Mutations of a minibinder directed at a DUF4327 domain-containing protein

A helical tryptophan, with two leucines and a lysine nearby, marks the site that an 84-residue minibinder covers on its target, a DUF4327 domain-containing protein from Cyanophyceae. All structures and binding outcomes described here are computed predictions, and none comes from an experiment.

Target sequence: MSQQVIHPMVKLQHHVRSLVESNILKPSDSIWKIALLYGNEWHYWKQELLEFGFTMQDPVSELLAVEAWDEE

Starting binder sequence: HNNLSPAELFARLLRAALDALDRVRKRVEARAPGMSPGQIRRLAERLFEEELRGMSPDEARMARSYFGLFVRLLIGSIMARRAQ

The two are predicted to dock like this:
């Protein structure tokens, strides 16, 4: 049987969605707020986001809308 | 009187802190063309002090805990865009 490959960015999306549900973030907020929340771990996630084509000014809602991360 | 849970109070404080830092970022980015990293840091510090004046003690404490990281990320972002 085939295996489902789970991209690590799905974990980020899950956490960010939880922050929106808790009213810490709004969908219209910029990715800058995520960077602040992740602290010294942000460098790891920043590389993945930039490679996918995101900028720090993009809204959280666009991050949450990504359905497939494995495109290069 | 207000019956917010501890988690709801924490979320409000964190959101207020992040909103204030995001306002500083936007104002710095509008003025940043031509500034050195040291000038960017001093501008961010000045604008952050303005934001702190409008905060409760708990909000200010929360915002200060993020400010060092915020400045490093802000300077890094501005410099990276110039290098493109």
């Amino acid at each position: 049987m085939s295996q489902q490959v789970i991209h690590p960015m799905v974990k980020l999306q899950h956490h960010v969605r939880s922050l929106v549900e808790s009213n810490i973030l709004k969908p219209s907020d910029s990715i800058w707020k995520i960077a602040l929340l992740y602290g010294n771990e942000w460098h790891y996630w920043k590389q993945e986001l930039l490679e996918f084509g995101f900028t720090m000014q993009d809204p959280v809602s666009e991050l949450l809308a990504v359905e497939a991360w494995d495109e290069e | 009187h207000n019956n917010l849970s501890p988690a709801e109070l924490f979320a409000r404080l964190l959101r207020a802190a992040l909103d204030a830092l995001d306002r500083v970022r936007k104002r710095v980015e509008a003025r940043a063309p031509g500034m050195s990293p040291g000038q960017i840091r001093r501008l961010a510090e000045r604008l952050f002090e303005e934001e702190l004046r409008g905060m409760s003690p708990d909000e200010a404490r929360m915002a200060r805990s993020y400010f060092g990281l915020f400045v490093r990320l802000l300077i890094g972002s501005i410099m990276a865009r110039r290098a493109q």

Helix 1 of the binder lies against target I24, K33, L36 and L37, while helix 3 mainly covers target W32 and L36. Each mutant is made from and compared with the template, meaning the best design so far.

F70L, in binder helix 3, is predicted to be favorable for binding. Both the phenylalanine and the leucine rest against target L36, so the partner is unchanged. The smaller, more flexible side chain may simply fit it better. The mutant becomes the template.

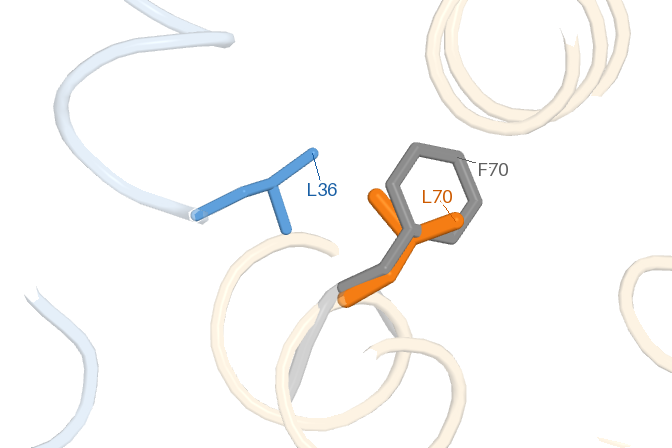
Binder mutation F70L beside target L36, with the old side chain in gray, the new one in orange and the target residue in blue. The close-ups each come from a single predicted structure, whose polar contacts are dashed; some don't hold up in repeat predictions, and the text doesn't count them.

The L21F/L74A variant probably binds far less strongly, according to the prediction. In the template, binder L21 meets target L36 and binder L74 meets target W32, but the mutant cannot be placed reliably on the target. Crowding at one position or lost hydrophobic surface at the other could be responsible. Neither mutation is kept.

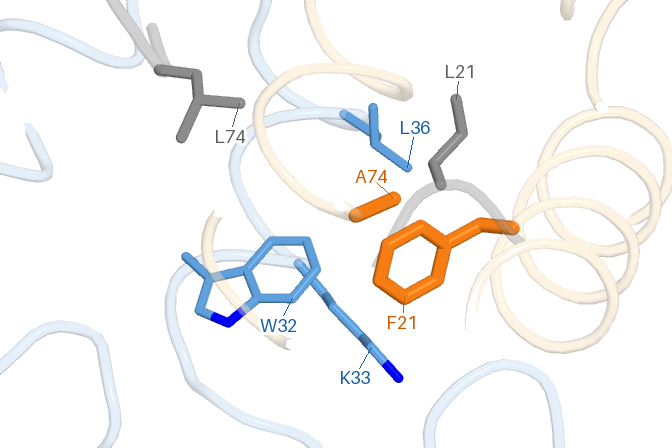
Binder mutations L21F and L74A with target W32, K33 and L36.

S77Y can be regarded as a predicted upgrade to binding. The serine in binder helix 3 touches only target W32, whereas the tyrosine keeps that contact and reaches target M56. An aromatic ring suits both tryptophan and methionine, and plausibly buries more of this nonpolar patch. S77Y joins the template.

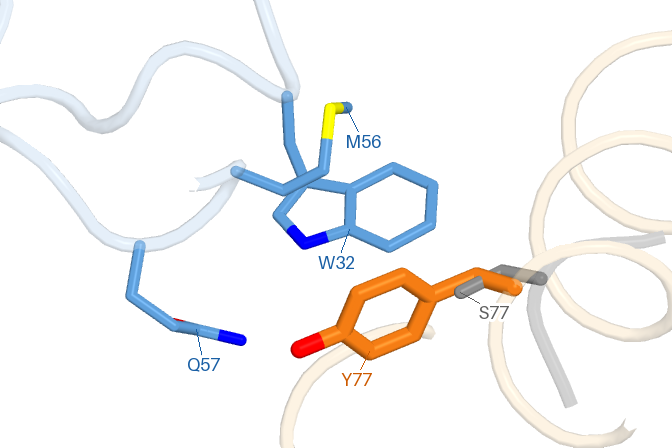
Binder mutation S77Y with target W32, M56 and Q57.

As a result of L14V and L18W together, predicted affinity decreases sharply. In helix 1 of the template, L14 lies against target I24 and L37, and L18 against target K33, L36 and L37. The mutant has no dependable binding geometry. Shrinking one leucine while enlarging its neighbor may spoil a closely matched surface, although the effects cannot be separated. Both leucines stay.

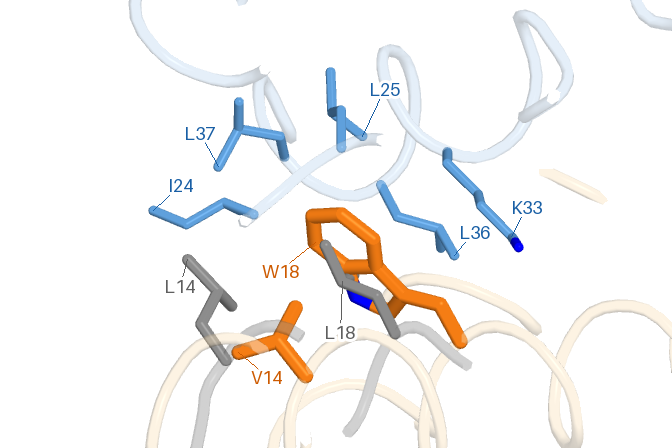
Binder mutations L14V and L18W with target I24, L25, K33, L36 and L37.

D19Q is computed to be unfavorable for binding. The aspartate in binder helix 1 forms a salt bridge with target K33, which the neutral glutamine only grazes, and binder R15 also loses its packing against target K26. The charge pair is apparently worth more than any relief from the nearby negative charge of target D29. The template keeps D19.

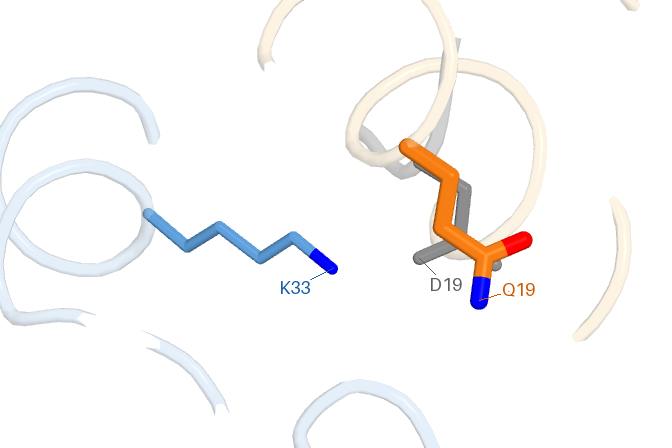
Binder mutation D19Q with target K33.

The G38L variant is expected to bind about as strongly as the template. Position 38 lies in binder helix 2, where neither glycine nor leucine makes lasting contact with the target, so the added hydrophobic surface has no evident partner. The mutation is not adopted.

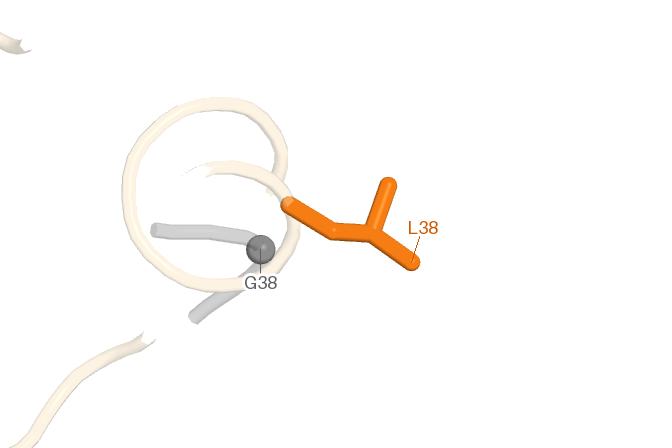
Binder mutation G38L, with no target residue close enough to be drawn.

P33R amounts to a neutral mutation for predicted binding. This binder loop position stays clear of the target with either side chain, which probably explains why exchanging a rigid residue for a flexible, charged one matters little. The proline remains.

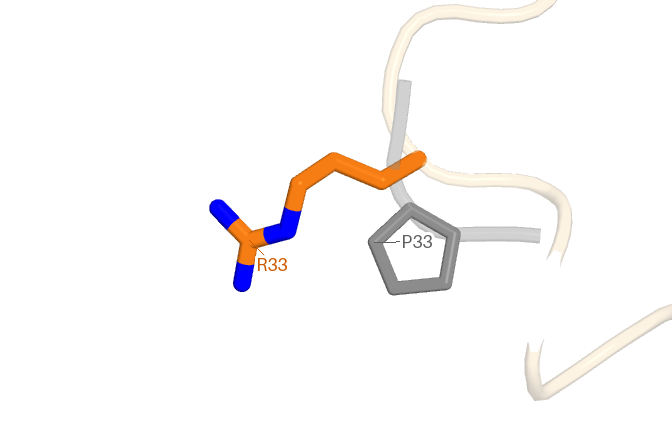
Binder mutation P33R, with no target residue near enough to appear.

With A7R and R25W, both in binder helix 1, computed affinity falls steeply. Position 7 has no persistent target contact before or after. Binder R25 lies against target W32 and, in this template, hydrogen-bonds to target Q57, whereas tryptophan retains only the packing. Binder L18 loses target K33 and L36. Binder R15 moves its hydrogen bond from the backbone of target N23 to that of I24, pairs with target D29 and approaches the like charge of target K33. This suggests a shifted helix, with R25W the likelier but unproven cause. The mutant is discarded.

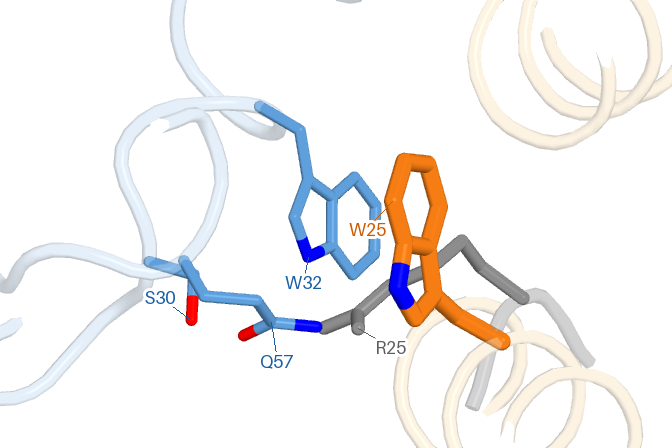
Binder mutation R25W with target S30, W32 and Q57.

F10E is predicted to be neutral for binding. Although position 10 belongs to binder helix 1, neither the aromatic ring nor the carboxylate engages the target consistently, which may be why so large a chemical change is tolerated. The template is unchanged.

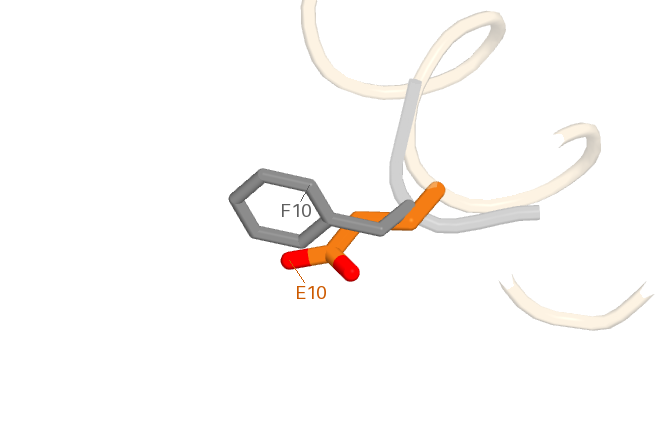
Binder mutation F10E, with no target residue within drawing range.

The R15S/L18W variant is expected to bind much less strongly. Binder R15 hydrogen-bonds to the backbone of target N23 and lies along target I24 and K26, while serine only brushes N23 and I24. At binder position 18, tryptophan keeps target K33 and L37 but trades L36 for I24 and L25, and binder L14 loses target L37. The bulky ring may disrupt the leucine cluster, though this pair does not isolate its effect. Neither mutation is carried forward.

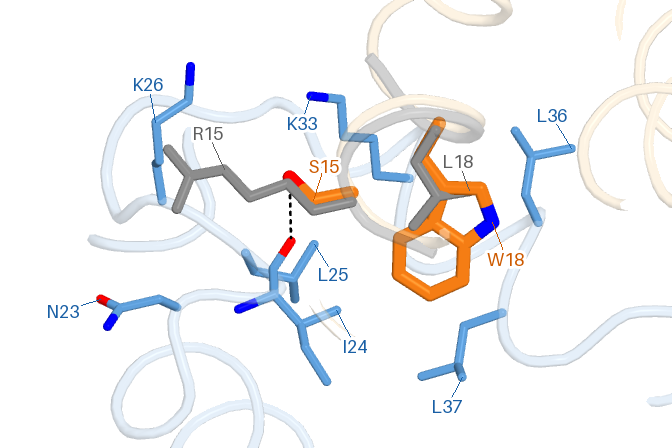
Binder mutations R15S and L18W with target N23, I24, L25, K26, K33, L36 and L37.

L74F is best viewed as neutral for modelled binding. Leucine and phenylalanine at this position in binder helix 3 both lean on target W32. The ring finds no additional partner and seems to offer little beyond the hydrophobic contact already present. The template retains L74.

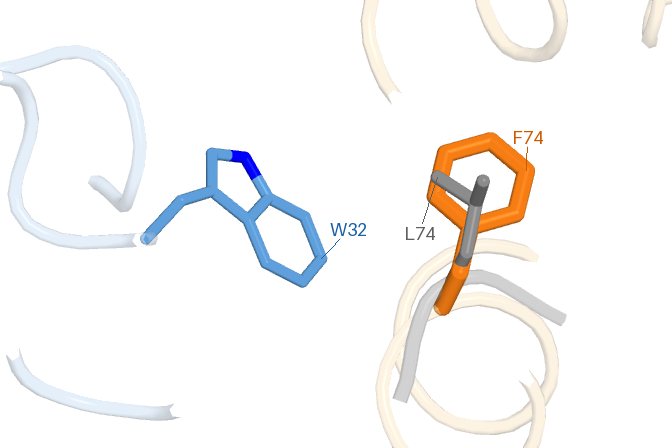
Binder mutation L74F with target W32.

As a result of L14F, predicted affinity decreases greatly. Binder L14 spans target I24 and L37, but phenylalanine touches only I24, and neighboring binder A11 loses its own contact with that residue. The larger ring probably props this part of helix 1 away from the target. The mutation is rejected.

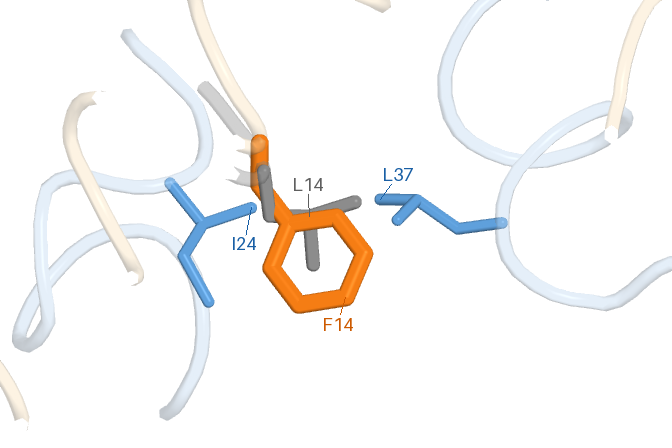
Binder mutation L14F with target I24 and L37.

The combination of A32S and L69N is computed to be favorable for binding. Binder position 32, at the end of helix 1, makes no stable target contact in either form. In helix 3, L69 rests on target L36 and G39, while asparagine keeps the G39 contact and hydrogen-bonds to the L36 backbone. Binder Y66 also gains target L37 and binder R72 forms a hydrogen bond with target N40, although binder L21 loosens from target L36. A short amide suits an accessible backbone, so L69N is the more plausible contributor, but it is not tested alone. Both mutations enter the template.

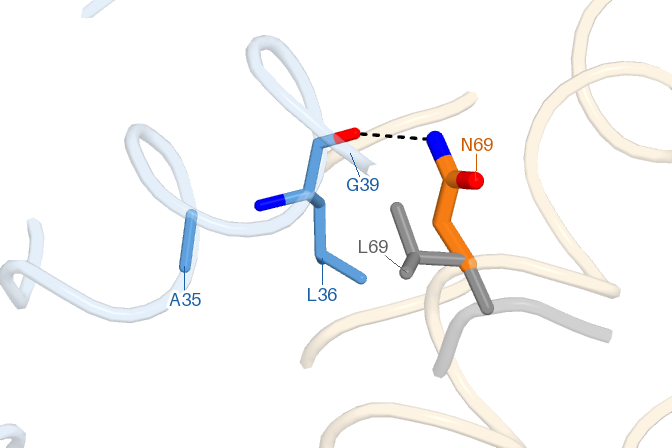
Binder mutation L69N with target A35, L36 and G39.

The R15S/D22Q variant is predicted to bind about as strongly as the new template. Serine at binder position 15 still touches target I24, but gives up the hydrogen bond to target N23 and the contact with like-charged target K26. At binder position 22, glutamine lies against target K33 as aspartate does, and binder L73 gains contact with target L36. This tolerance points toward L18W as the main liability in R15S/L18W, though the backgrounds differ. The pair is not kept.

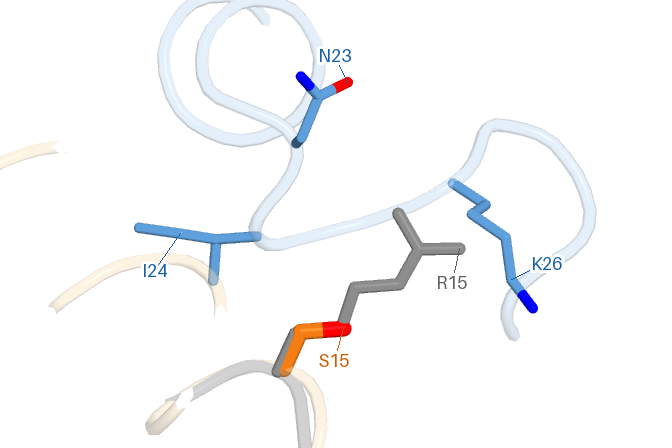
Binder mutation R15S with target N23, I24 and K26.

L74P represents a predicted downgrade to binding. Proline preserves the leucine's contact with target W32 and adds target L36. Binder L21 and N69 also settle against L36, and binder L73 against target G39, but binder L18 loses target K33 and binder Y77 loses target M56. Proline lacks the backbone hydrogen-bond donor that a helix uses, so it may distort helix 3 at a cost the new contacts do not repay. The leucine stays.

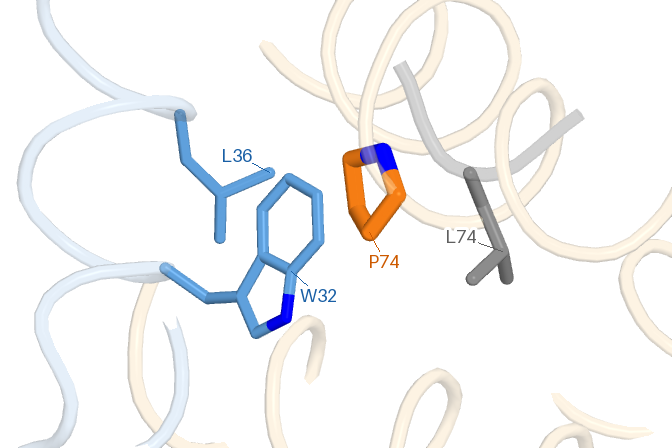
Binder mutation L74P with target W32 and L36.

With L74F, now made on the template carrying A32S and L69N, computed affinity holds. Either binder side chain again contacts only target W32, suggesting that aliphatic and aromatic groups serve about equally here. The mutation is not adopted.

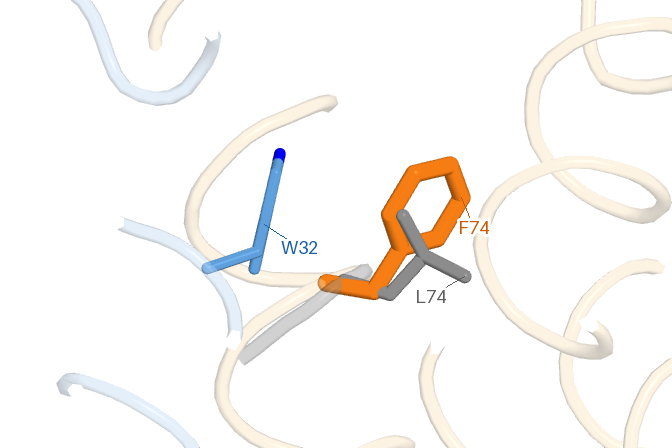
Binder mutation L74F beside target W32.

P33R, also repeated on this template, is predicted to be neutral for binding. As before, neither proline nor arginine in this binder loop has a steady partner on the target, and the template stays as it is.

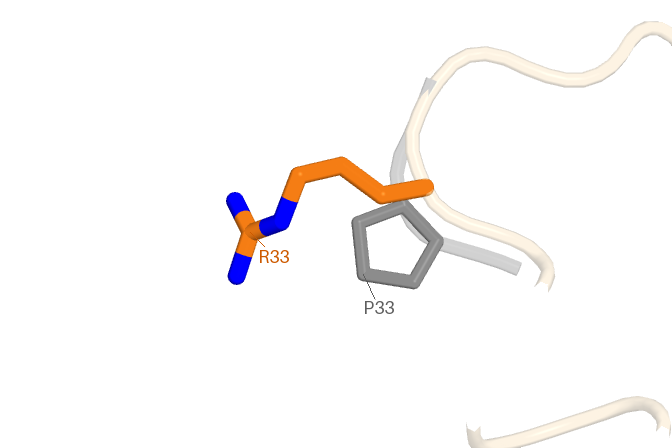
Binder mutation P33R, with no target residue close enough to be shown.

The L21K variant is expected to bind far less strongly. In this template, L21 of binder helix 1 only skims target L36. Lysine makes fuller contact, but binder N69 loses its hydrogen bond to the L36 backbone, binder Y66 loses target L37, and binder D19 moves away from target D29. A charge placed among nonpolar side chains plausibly unsettles both interface helices. The mutation is discarded.

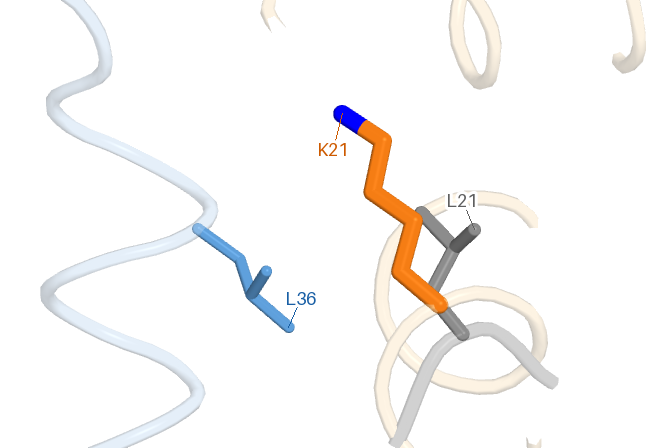
Binder mutation L21K with target L36.

The best design overall carries A32S, L69N, F70L and S77Y. It is predicted to bind far better than the starting design, and its interface is modelled with confidence.

Final binder sequence: HNNLSPAELFARLLRAALDALDRVRKRVEARSPGMSPGQIRRLAERLFEEELRGMSPDEARMARSYFGNLVRLLIGYIMARRAQ

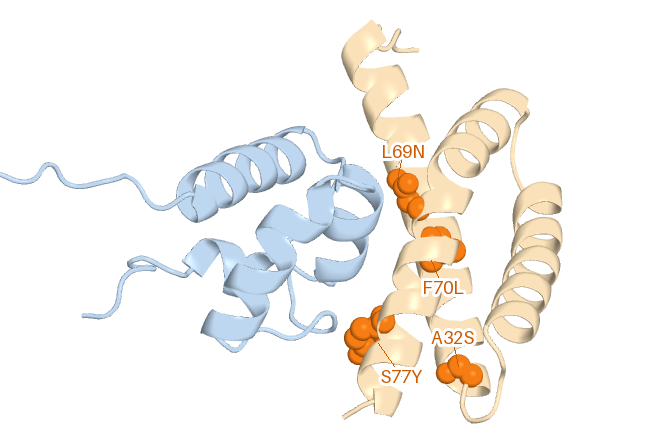
The whole final complex, with the target in pale blue, the binder in pale orange and the side chains that differ from the start as orange spheres.

The predictions favor a binder that meets target I24, L36 and L37 with leucines at positions 14, 18 and 70, supported by A11, L21 and Y66. Around target W32, they favor leucine or phenylalanine at binder position 74 and a tyrosine at 77 that extends to target M56. Binder R25 also appears worth keeping, although it is only changed as part of a pair.

Among polar contacts, the predictions favor an acidic side chain at binder position 19, opposite target K33. They probably also favor asparagine at 69 for the backbone of target L36, accompanied by the hydrogen bond from binder R72 to target N40. Binder positions 15 and 22 accept serine and glutamine together, and the substitutions tried at 10, 33 and 38 make little difference.

Predicted binding suffers from phenylalanine at binder position 14, loss of the charge at 19, lysine at 21 and proline at 74. Tryptophan at 18 or 25, valine at 14, phenylalanine at 21 and alanine at 74 are also suspect, though each appears only in double mutants. Overall, the predictions favor medium-sized aliphatic side chains in the center of this interface, with added aromatic bulk reserved for the edge formed by target W32 and M56.